Designing a Minibinder Against a META Domain Protein

An arginine projecting from a strand, with a leucine on a neighboring strand and another in a nearby loop, marked the binding site on the META domain-containing protein of Xanthobacter autotrophicus. A 91-residue minibinder was modelled against it. All structures and changes in binding described here came from computational prediction, and none was measured in the laboratory.

Target sequence: MPLTPVGEWLAETIGSGGVLDRIQTTLVLGADGAVSGSGGCNRYSGKAKLSGAALLFGPLSDNRMACAPAVMAQEQKFLLALERTRAWRIDPLRRKLTLVDLTGTELVRFSTR

Starting binder sequence: SRAAENALRLLSMFLEIANDDDADDSDREIATDFLRQAEADVRDRENFSADELRKIRKRVRRAERRVKHPRLRAAARRLRRKLRRLERRKQ

Computed backbone of the complex, before any changes:
Amino acid sequence: MPLTPVGEWLAETIGSGGVLDRIQTTLVLGADGAVSGSGGCNRYSGKAKLSGAALLFGPLSDNRMACAPAVMAQEQKFLLALERTRAWRIDPLRRKLTLVDLTGTELVRFSTR
Amino acid sequence: SRAAENALRLLSMFLEIANDDDADDSDREIATDFLRQAEADVRDRENFSADELRKIRKRVRRAERRVKHPRLRAAARRLRRKLRRLERRKQ
Repeated sequence: MPLTPVGEWLAETIGSGGVLDRIQTTLVLGADGAVSGSGGCNRYSGKAKLSGAALLFGPLSDNRMACAPAVMAQEQKFLLALERTRAWRIDPLRRKLTLVDLTGTELVRFSTR
Repeated sequence: SRAAENALRLLSMFLEIANDDDADDSDREIATDFLRQAEADVRDRENFSADELRKIRKRVRRAERRVKHPRLRAAARRLRRKLRRLERRKQ
């Protein structure tokens, strides 16, 4: 049962939209701040800083492979959402992780894996 | 506004973390990175009123006066100056 964003997460919403069928967009956040996952097309990695409810992603790198345009667009939207993240919230009843910007606007919502 | 309240809450949290006697270099780096990015966040994402910007600026000024670490204080001062410019544009 997650009490922090450390763990493995599967995106179910990016911005106001869902995730494309048969595409898994994932986030793995280590206790040491290591970040990895799939944007749907490419794997990405980097570092994040976590302190209390604060969460800041540093630069993320990926392997720059080409996929269908819709998959690449969703991936870019997701990676941008990580870059805009300033805080996290967990819904303990539904076991959802939400990443939000400075103003509290939802950027991505995840379920547990 | 709700956006301004969220921004004040996050700013307060980062500054309290950084000013804690037990804070390490990682905590201070997080606060510094947040402060560096906050002006762009405020400018680009939400149209705050002059009164809201003044409240945010005063919170940052209070923190600037208490912050012990030079890099963090410099980041807070830079954010305060940028917020004052934004505030003036709304007046």

The binder's first helix lay against target residues Ala53, Ala54, Leu102 and Thr103, and its second against Lys49, Arg86 and Leu102. Below, residues numbered up to 48 belong to the binder, and those from 49 upward to the target. Each trial was made from the running best and compared with it.

Trial 1 changed Leu10 to Arg in the first helix, where the leucine rested against target Leu102. The variant scored far below the starting design and could not be placed on the target with confidence. A long, charged side chain probably suited this hydrophobic contact poorly.

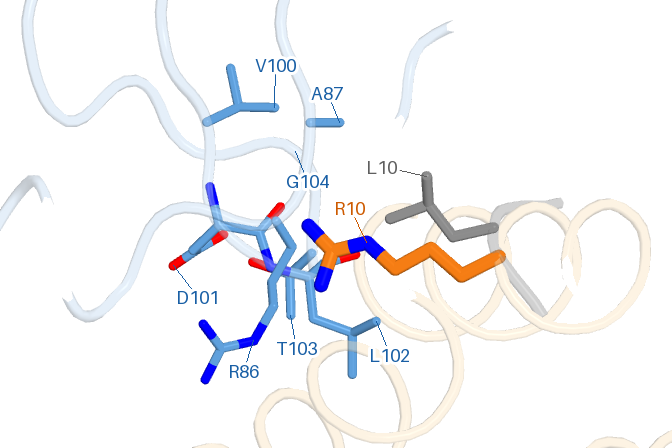
Leu10 to Arg, overlaid on the earlier pose near target Ala87 and Leu102, with the old side chain gray, the new one orange and target residues blue. Only one of the repeated predictions is pictured each time, with dashes for its possible hydrogen bonds; a bond that most other predictions lack is treated as absent in the text.

Trial 2 changed Gln37 to Arg in the second helix. The glutamine had lain against target Arg86 and hydrogen-bonded to it. Computed binding went up sharply, and the variant became the running best. Arg37 lay against both Leu56 and Arg86 and hydrogen-bonded to the backbone of Phe57, while binder Asp33 also gained contact with Leu56. Reaching the backbone apparently outweighed the cost of bringing two positive charges together.

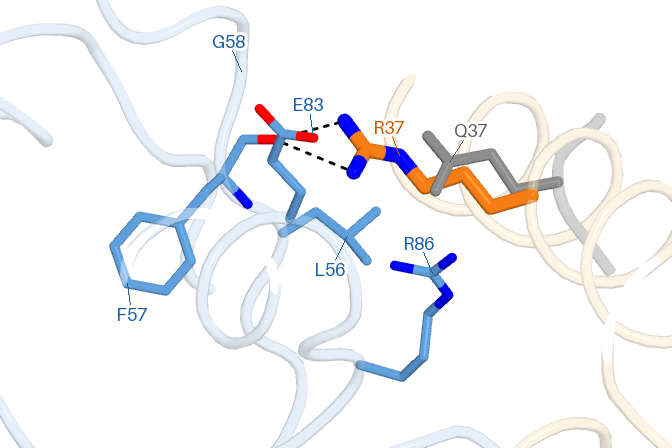
Gln37 to Arg, with target Leu56, Phe57, Glu83 and Arg86.

In trial 3, the mutation was Phe48 to Leu, at a loop position that touched target Thr103. It was predicted to impair binding severely, and no reliable pose emerged. That one contact hardly explained so large an effect.

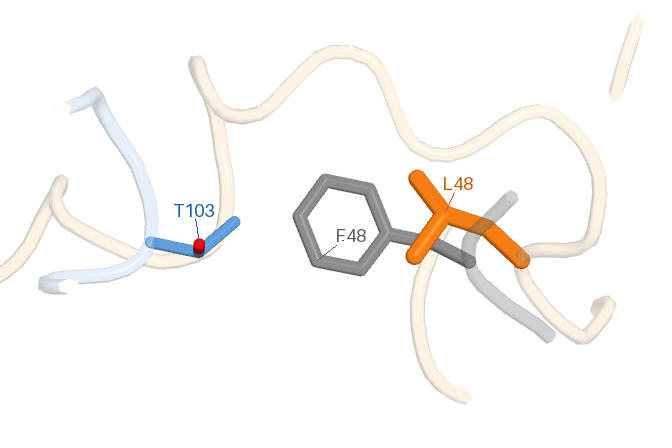
Phe48 to Leu, overlaid on the earlier pose beside target Thr103.

Trial 4 changed Arg37 to Ala, at the position touching target Leu56, Arg86 and the Phe57 backbone. Computed binding fell steeply. Alanine kept only the Arg86 contact, and Asp33 also lost Leu56. A methyl group could neither span the distance nor donate a hydrogen bond, which likely explained the loss.

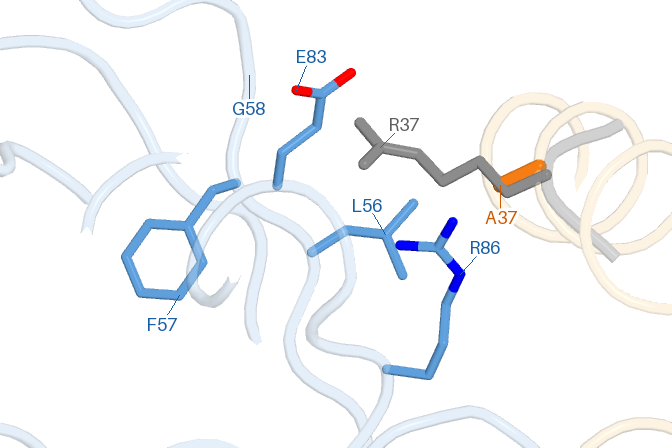
Arg37 to Ala, with target Leu56, Phe57 and Arg86.

Trial 5 combined Asp27 to Glu with Arg37 to Lys, both in the second helix. Asp27 had only grazed target Ser51, whereas Arg37 spanned Leu56, Phe57 and Arg86. The pair scored far below the running best. Glu27 made no lasting contact, and Lys37 touched only Arg86. Although the mutations were not separated, the result suggested that positive charge could not substitute for arginine's flat guanidinium group, with its several hydrogen-bond donors.

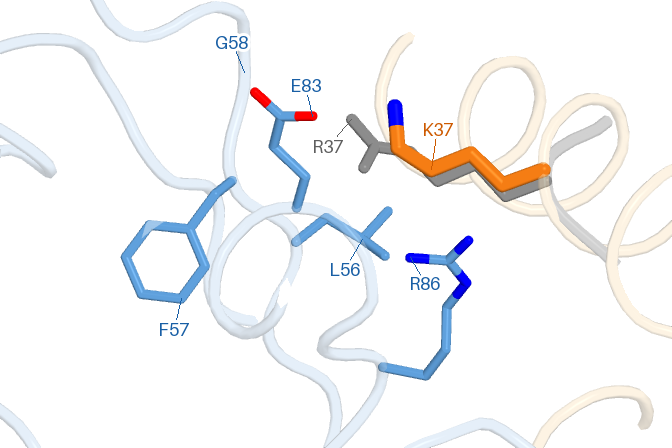
Arg37 to Lys, with target Leu56, Phe57 and Arg86.

Trial 6 returned to the loop residue beside target Thr103, changing Phe48 to His. Computed binding dropped sharply, and the pose was uncertain. Neither leucine nor a smaller, polar ring had replaced phenylalanine successfully. Its large hydrophobic ring may have supported the binder's own structure, though the contacts could not establish this.

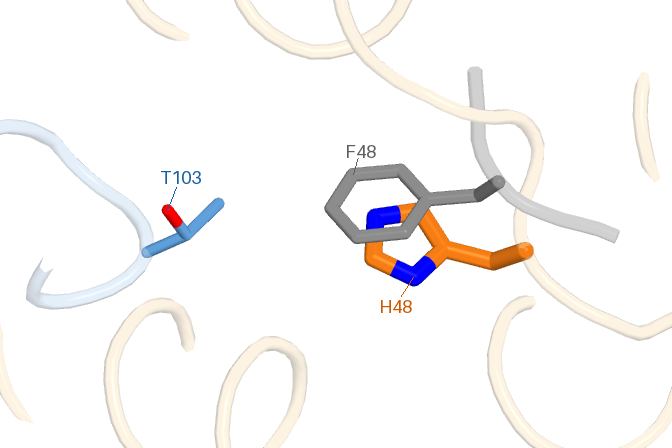
Phe48 to His, beside target Thr103.

Trial 7 paired Glu29 to Leu with Asp41 to Ala in the second helix. Glu29 had scarcely reached target Lys49, while Asp41 formed a salt bridge with Arg86 and touched Leu102. The variant scored far below the running best and had no dependable pose. Loss of the salt bridge was a plausible cause, but either mutation could have contributed.

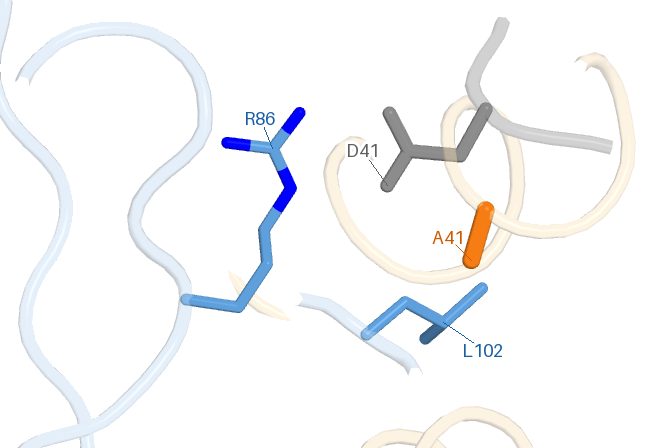
Asp41 to Ala, overlaid on the earlier pose with target Arg86 and Leu102.

Trial 8 made the mutations Val42 to Ile and Glu46 to Ser. Val42, in the second helix, had brushed target Leu102; Glu46, in the following loop, had touched Thr103 near the like-charged Asp101. Together they were predicted to impair binding. Ile42 packed against Leu102, but Ser46 hardly reached Thr103, and binder Phe48 lost that contact. Weaker packing around this target loop may have offset the gains.

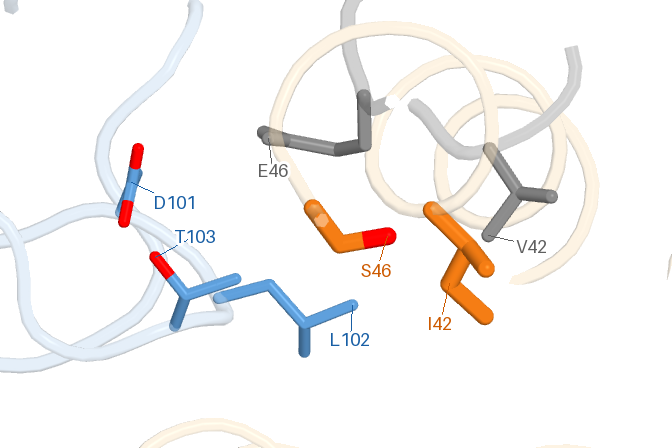
Val42 to Ile and Glu46 to Ser, with target Asp101, Leu102 and Thr103.

Trial 9 combined Ile30 to Met with Ala40 to Val in the second helix. Ile30 had touched target Lys49, and Ala40 had no persistent target contact. Computed binding went up, and both mutations entered the running best. Met30 kept Lys49 and added Leu50, Ala54 and Leu56, while Val40 remained out of contact. Methionine's long, flexible side chain plausibly fitted this surface better, although a contribution from valine could not be excluded.

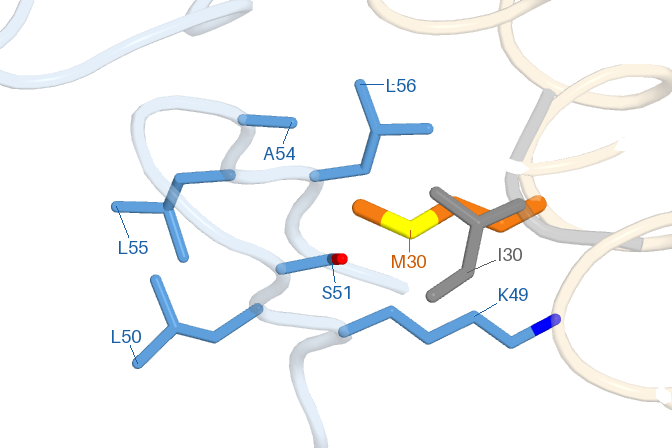
Ile30 to Met, with target Lys49, Leu50, Ala54 and Leu56.

Trial 10 changed Arg37 to Tyr. Besides touching target Leu56 and Arg86, the arginine now hydrogen-bonded to the backbones of both Phe57 and Glu83. The variant scored far below the running best. Tyrosine preserved both packing contacts but neither hydrogen bond, suggesting that bulk alone was insufficient here.

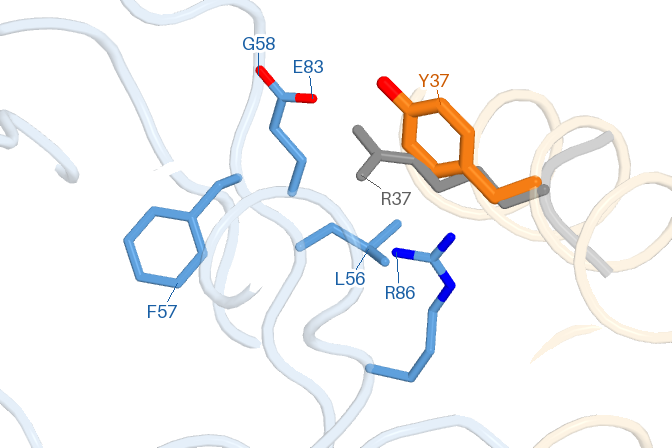
Arg37 to Tyr, with target Leu56, Phe57, Glu83 and Arg86.

Trial 11 joined Leu10 to Gln with Arg37 to Gln. Leu10 had packed against target Ala87 and Leu102, and Arg37 had held its two backbone hydrogen bonds. A large loss of binding was predicted. Gln10 hydrogen-bonded to the backbones of Asp101 and Leu102 but lost Ala87, and Gln37 touched only Arg86. Since glutamine at 37 had already fared much worse than arginine, the effect of Gln10 remained unclear.

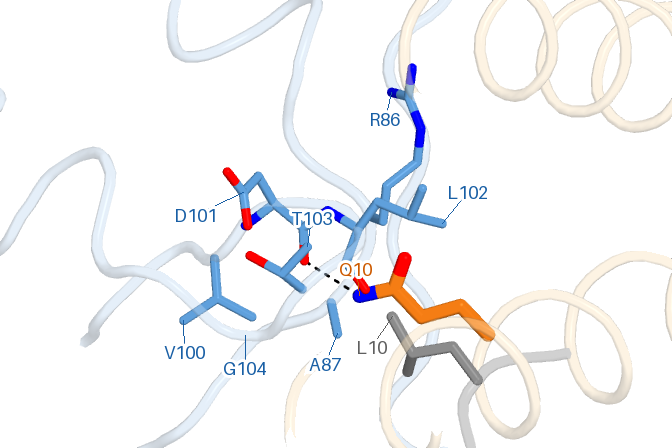
Leu10 to Gln, with target Ala87, Asp101 and Leu102.

In trial 12, the mutation was Met13 to Gln, where the first helix covered target Ala53 and Ala54. Computed binding went far down. The binder adopted a different pose, with Gln13 against Glu83. The two alanines offered an amide little polar company, so methionine's hydrophobic contact had probably helped hold the original arrangement.

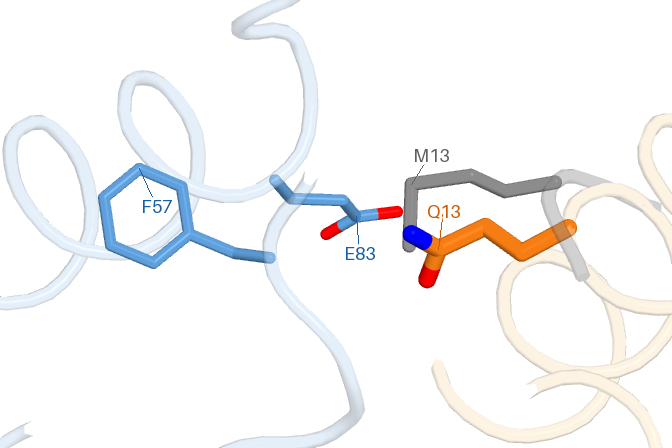
Met13 to Gln, with the old binder overlaid on the new pose near target Phe57 and Glu83.

Trial 13 changed Glu46 to Lys, reversing the charge of the loop residue that touched target Thr103 near Asp101. Computed binding was essentially unchanged, and the mutation was not kept. Lys46 made no stable contact with the target. Any relief from charge repulsion may have balanced the lost packing, or neither mattered much.

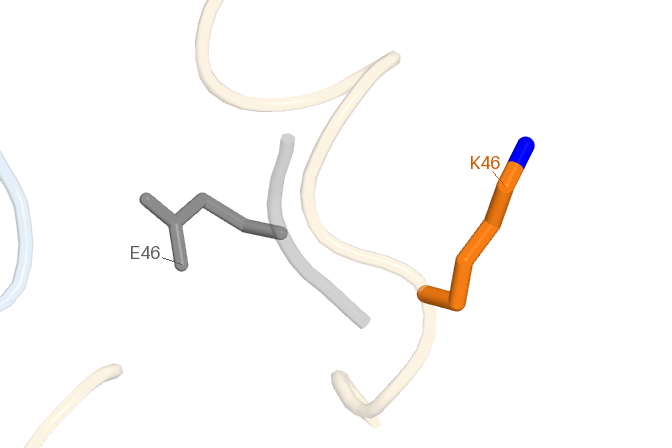
Glu46 to Lys, with the old binder overlaid on the new pose and no target residue close enough to draw.

Trial 14 changed Arg45 to Tyr in the same loop, where the arginine lay against the like-charged target Arg84. The variant scored below the running best. Tyr45 packed against Leu102 instead, while binder Asp41 lost both that contact and its salt bridge to Arg86, and Arg37 lost Leu56. The ring appeared to gain its contact at its neighbors' expense.

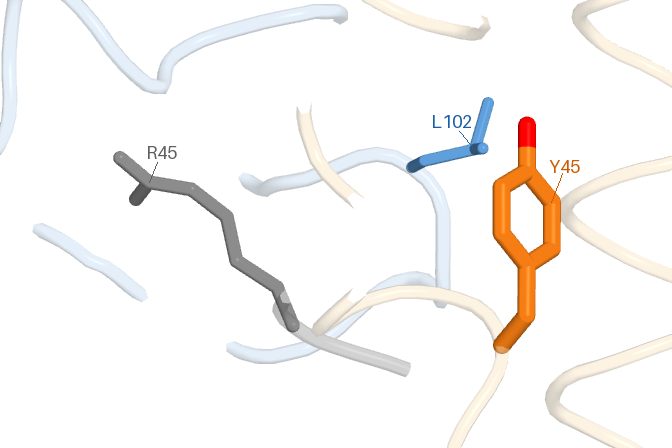
Arg45 to Tyr, with the old binder overlaid on the new pose near target Leu102.

Trial 15 changed Phe14 to Tyr in the first helix, where the ring rested on target Ala54 and Leu56. The mutation was predicted to improve binding and joined the running best. Tyr14 kept both contacts and added hydrogen bonds to the backbones of Leu55 and Arg86. Its hydroxyl probably supplied polar partners for the backbone without sacrificing the ring's packing.

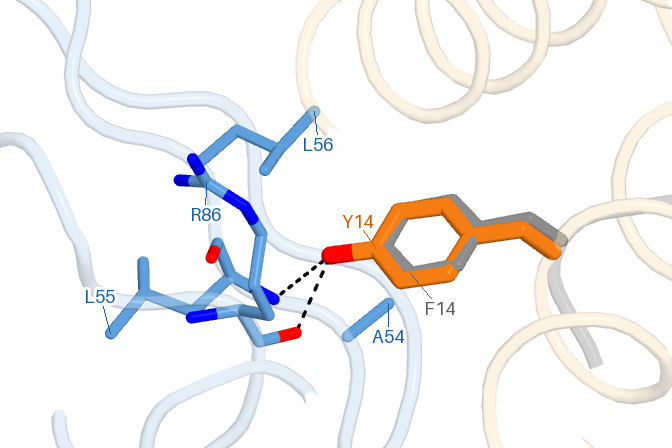
Phe14 to Tyr, with target Ala54, Leu55, Leu56 and Arg86.

Trial 16 combined Arg37 to Glu with Asp41 to Glu. Arg37 had reached target Leu56, Arg86 and the Phe57 and Glu83 backbones; Asp41 had paired with Arg86 and touched Leu102. Computed binding went down heavily. Both glutamates formed salt bridges with Arg86, but the backbone hydrogen bonds and their positions' contacts with Leu56 and Leu102 disappeared. Charge complementarity apparently could not repay those losses.

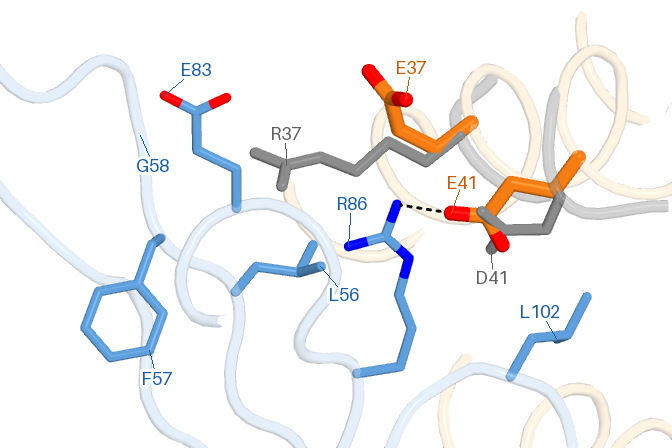
Arg37 to Glu and Asp41 to Glu, with target Leu56, Phe57, Glu83, Arg86 and Leu102.

Trial 17 changed Ala3 to Leu near the start of the first helix, beside target Thr103. The variant scored level with the running best and was not retained. Leu3 touched the same threonine, and binder Phe48 regained contact with it, so extra bulk at this edge seemed tolerated but unrewarded.

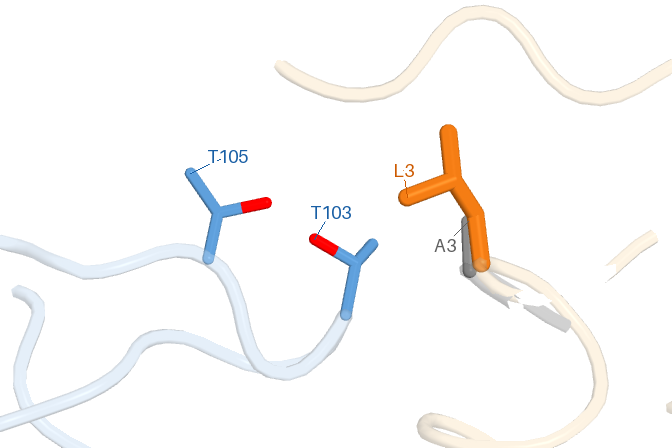
Ala3 to Leu, with target Thr103 and Thr105.

The best design overall came from trial 15 and carried Phe14 to Tyr, Ile30 to Met, Gln37 to Arg and Ala40 to Val. It scored far above the starting design, with a confidently predicted interface.

Final binder sequence: SRAAENALRLLSMYLEIANDDDADDSDREMATDFLRRAEVDVRDRENFSADELRKIRKRVRRAERRVKHPRLRAAARRLRRKLRRLERRKQ

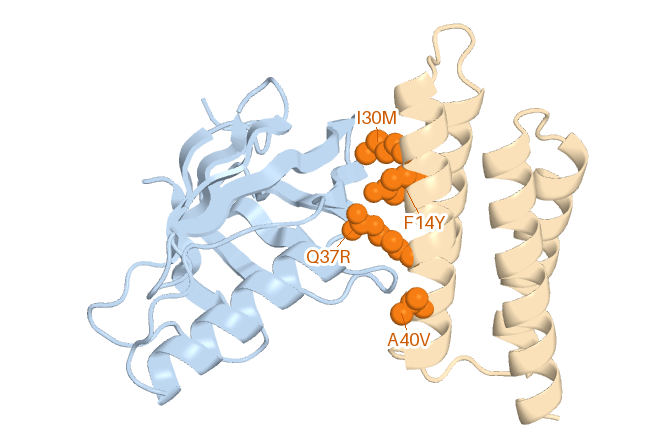
The final complex, with the target pale blue, the binder pale orange and side chains that differ from the start as orange spheres.

For this target, the predictions favored side chains that combined packing with hydrogen bonds to the backbone: arginine at binder position 37, reaching Phe57 and Glu83, and tyrosine at 14, reaching Leu55 and Arg86. Around them, the models favored leucine at 10 against Leu102, methionine at 13 over Ala53 and Ala54, and phenylalanine at 48. Methionine at 30 beside Leu56 and aspartate at 41 opposite Arg86 also appeared useful, though both were tested only in paired mutations. Positions 3 and 46 each tolerated a substitution without benefit. The changes to avoid were a charge at 10, a polar amide at 13, an aromatic ring at 45 and any tested replacement of Arg37, even one that offered Arg86 an opposite charge.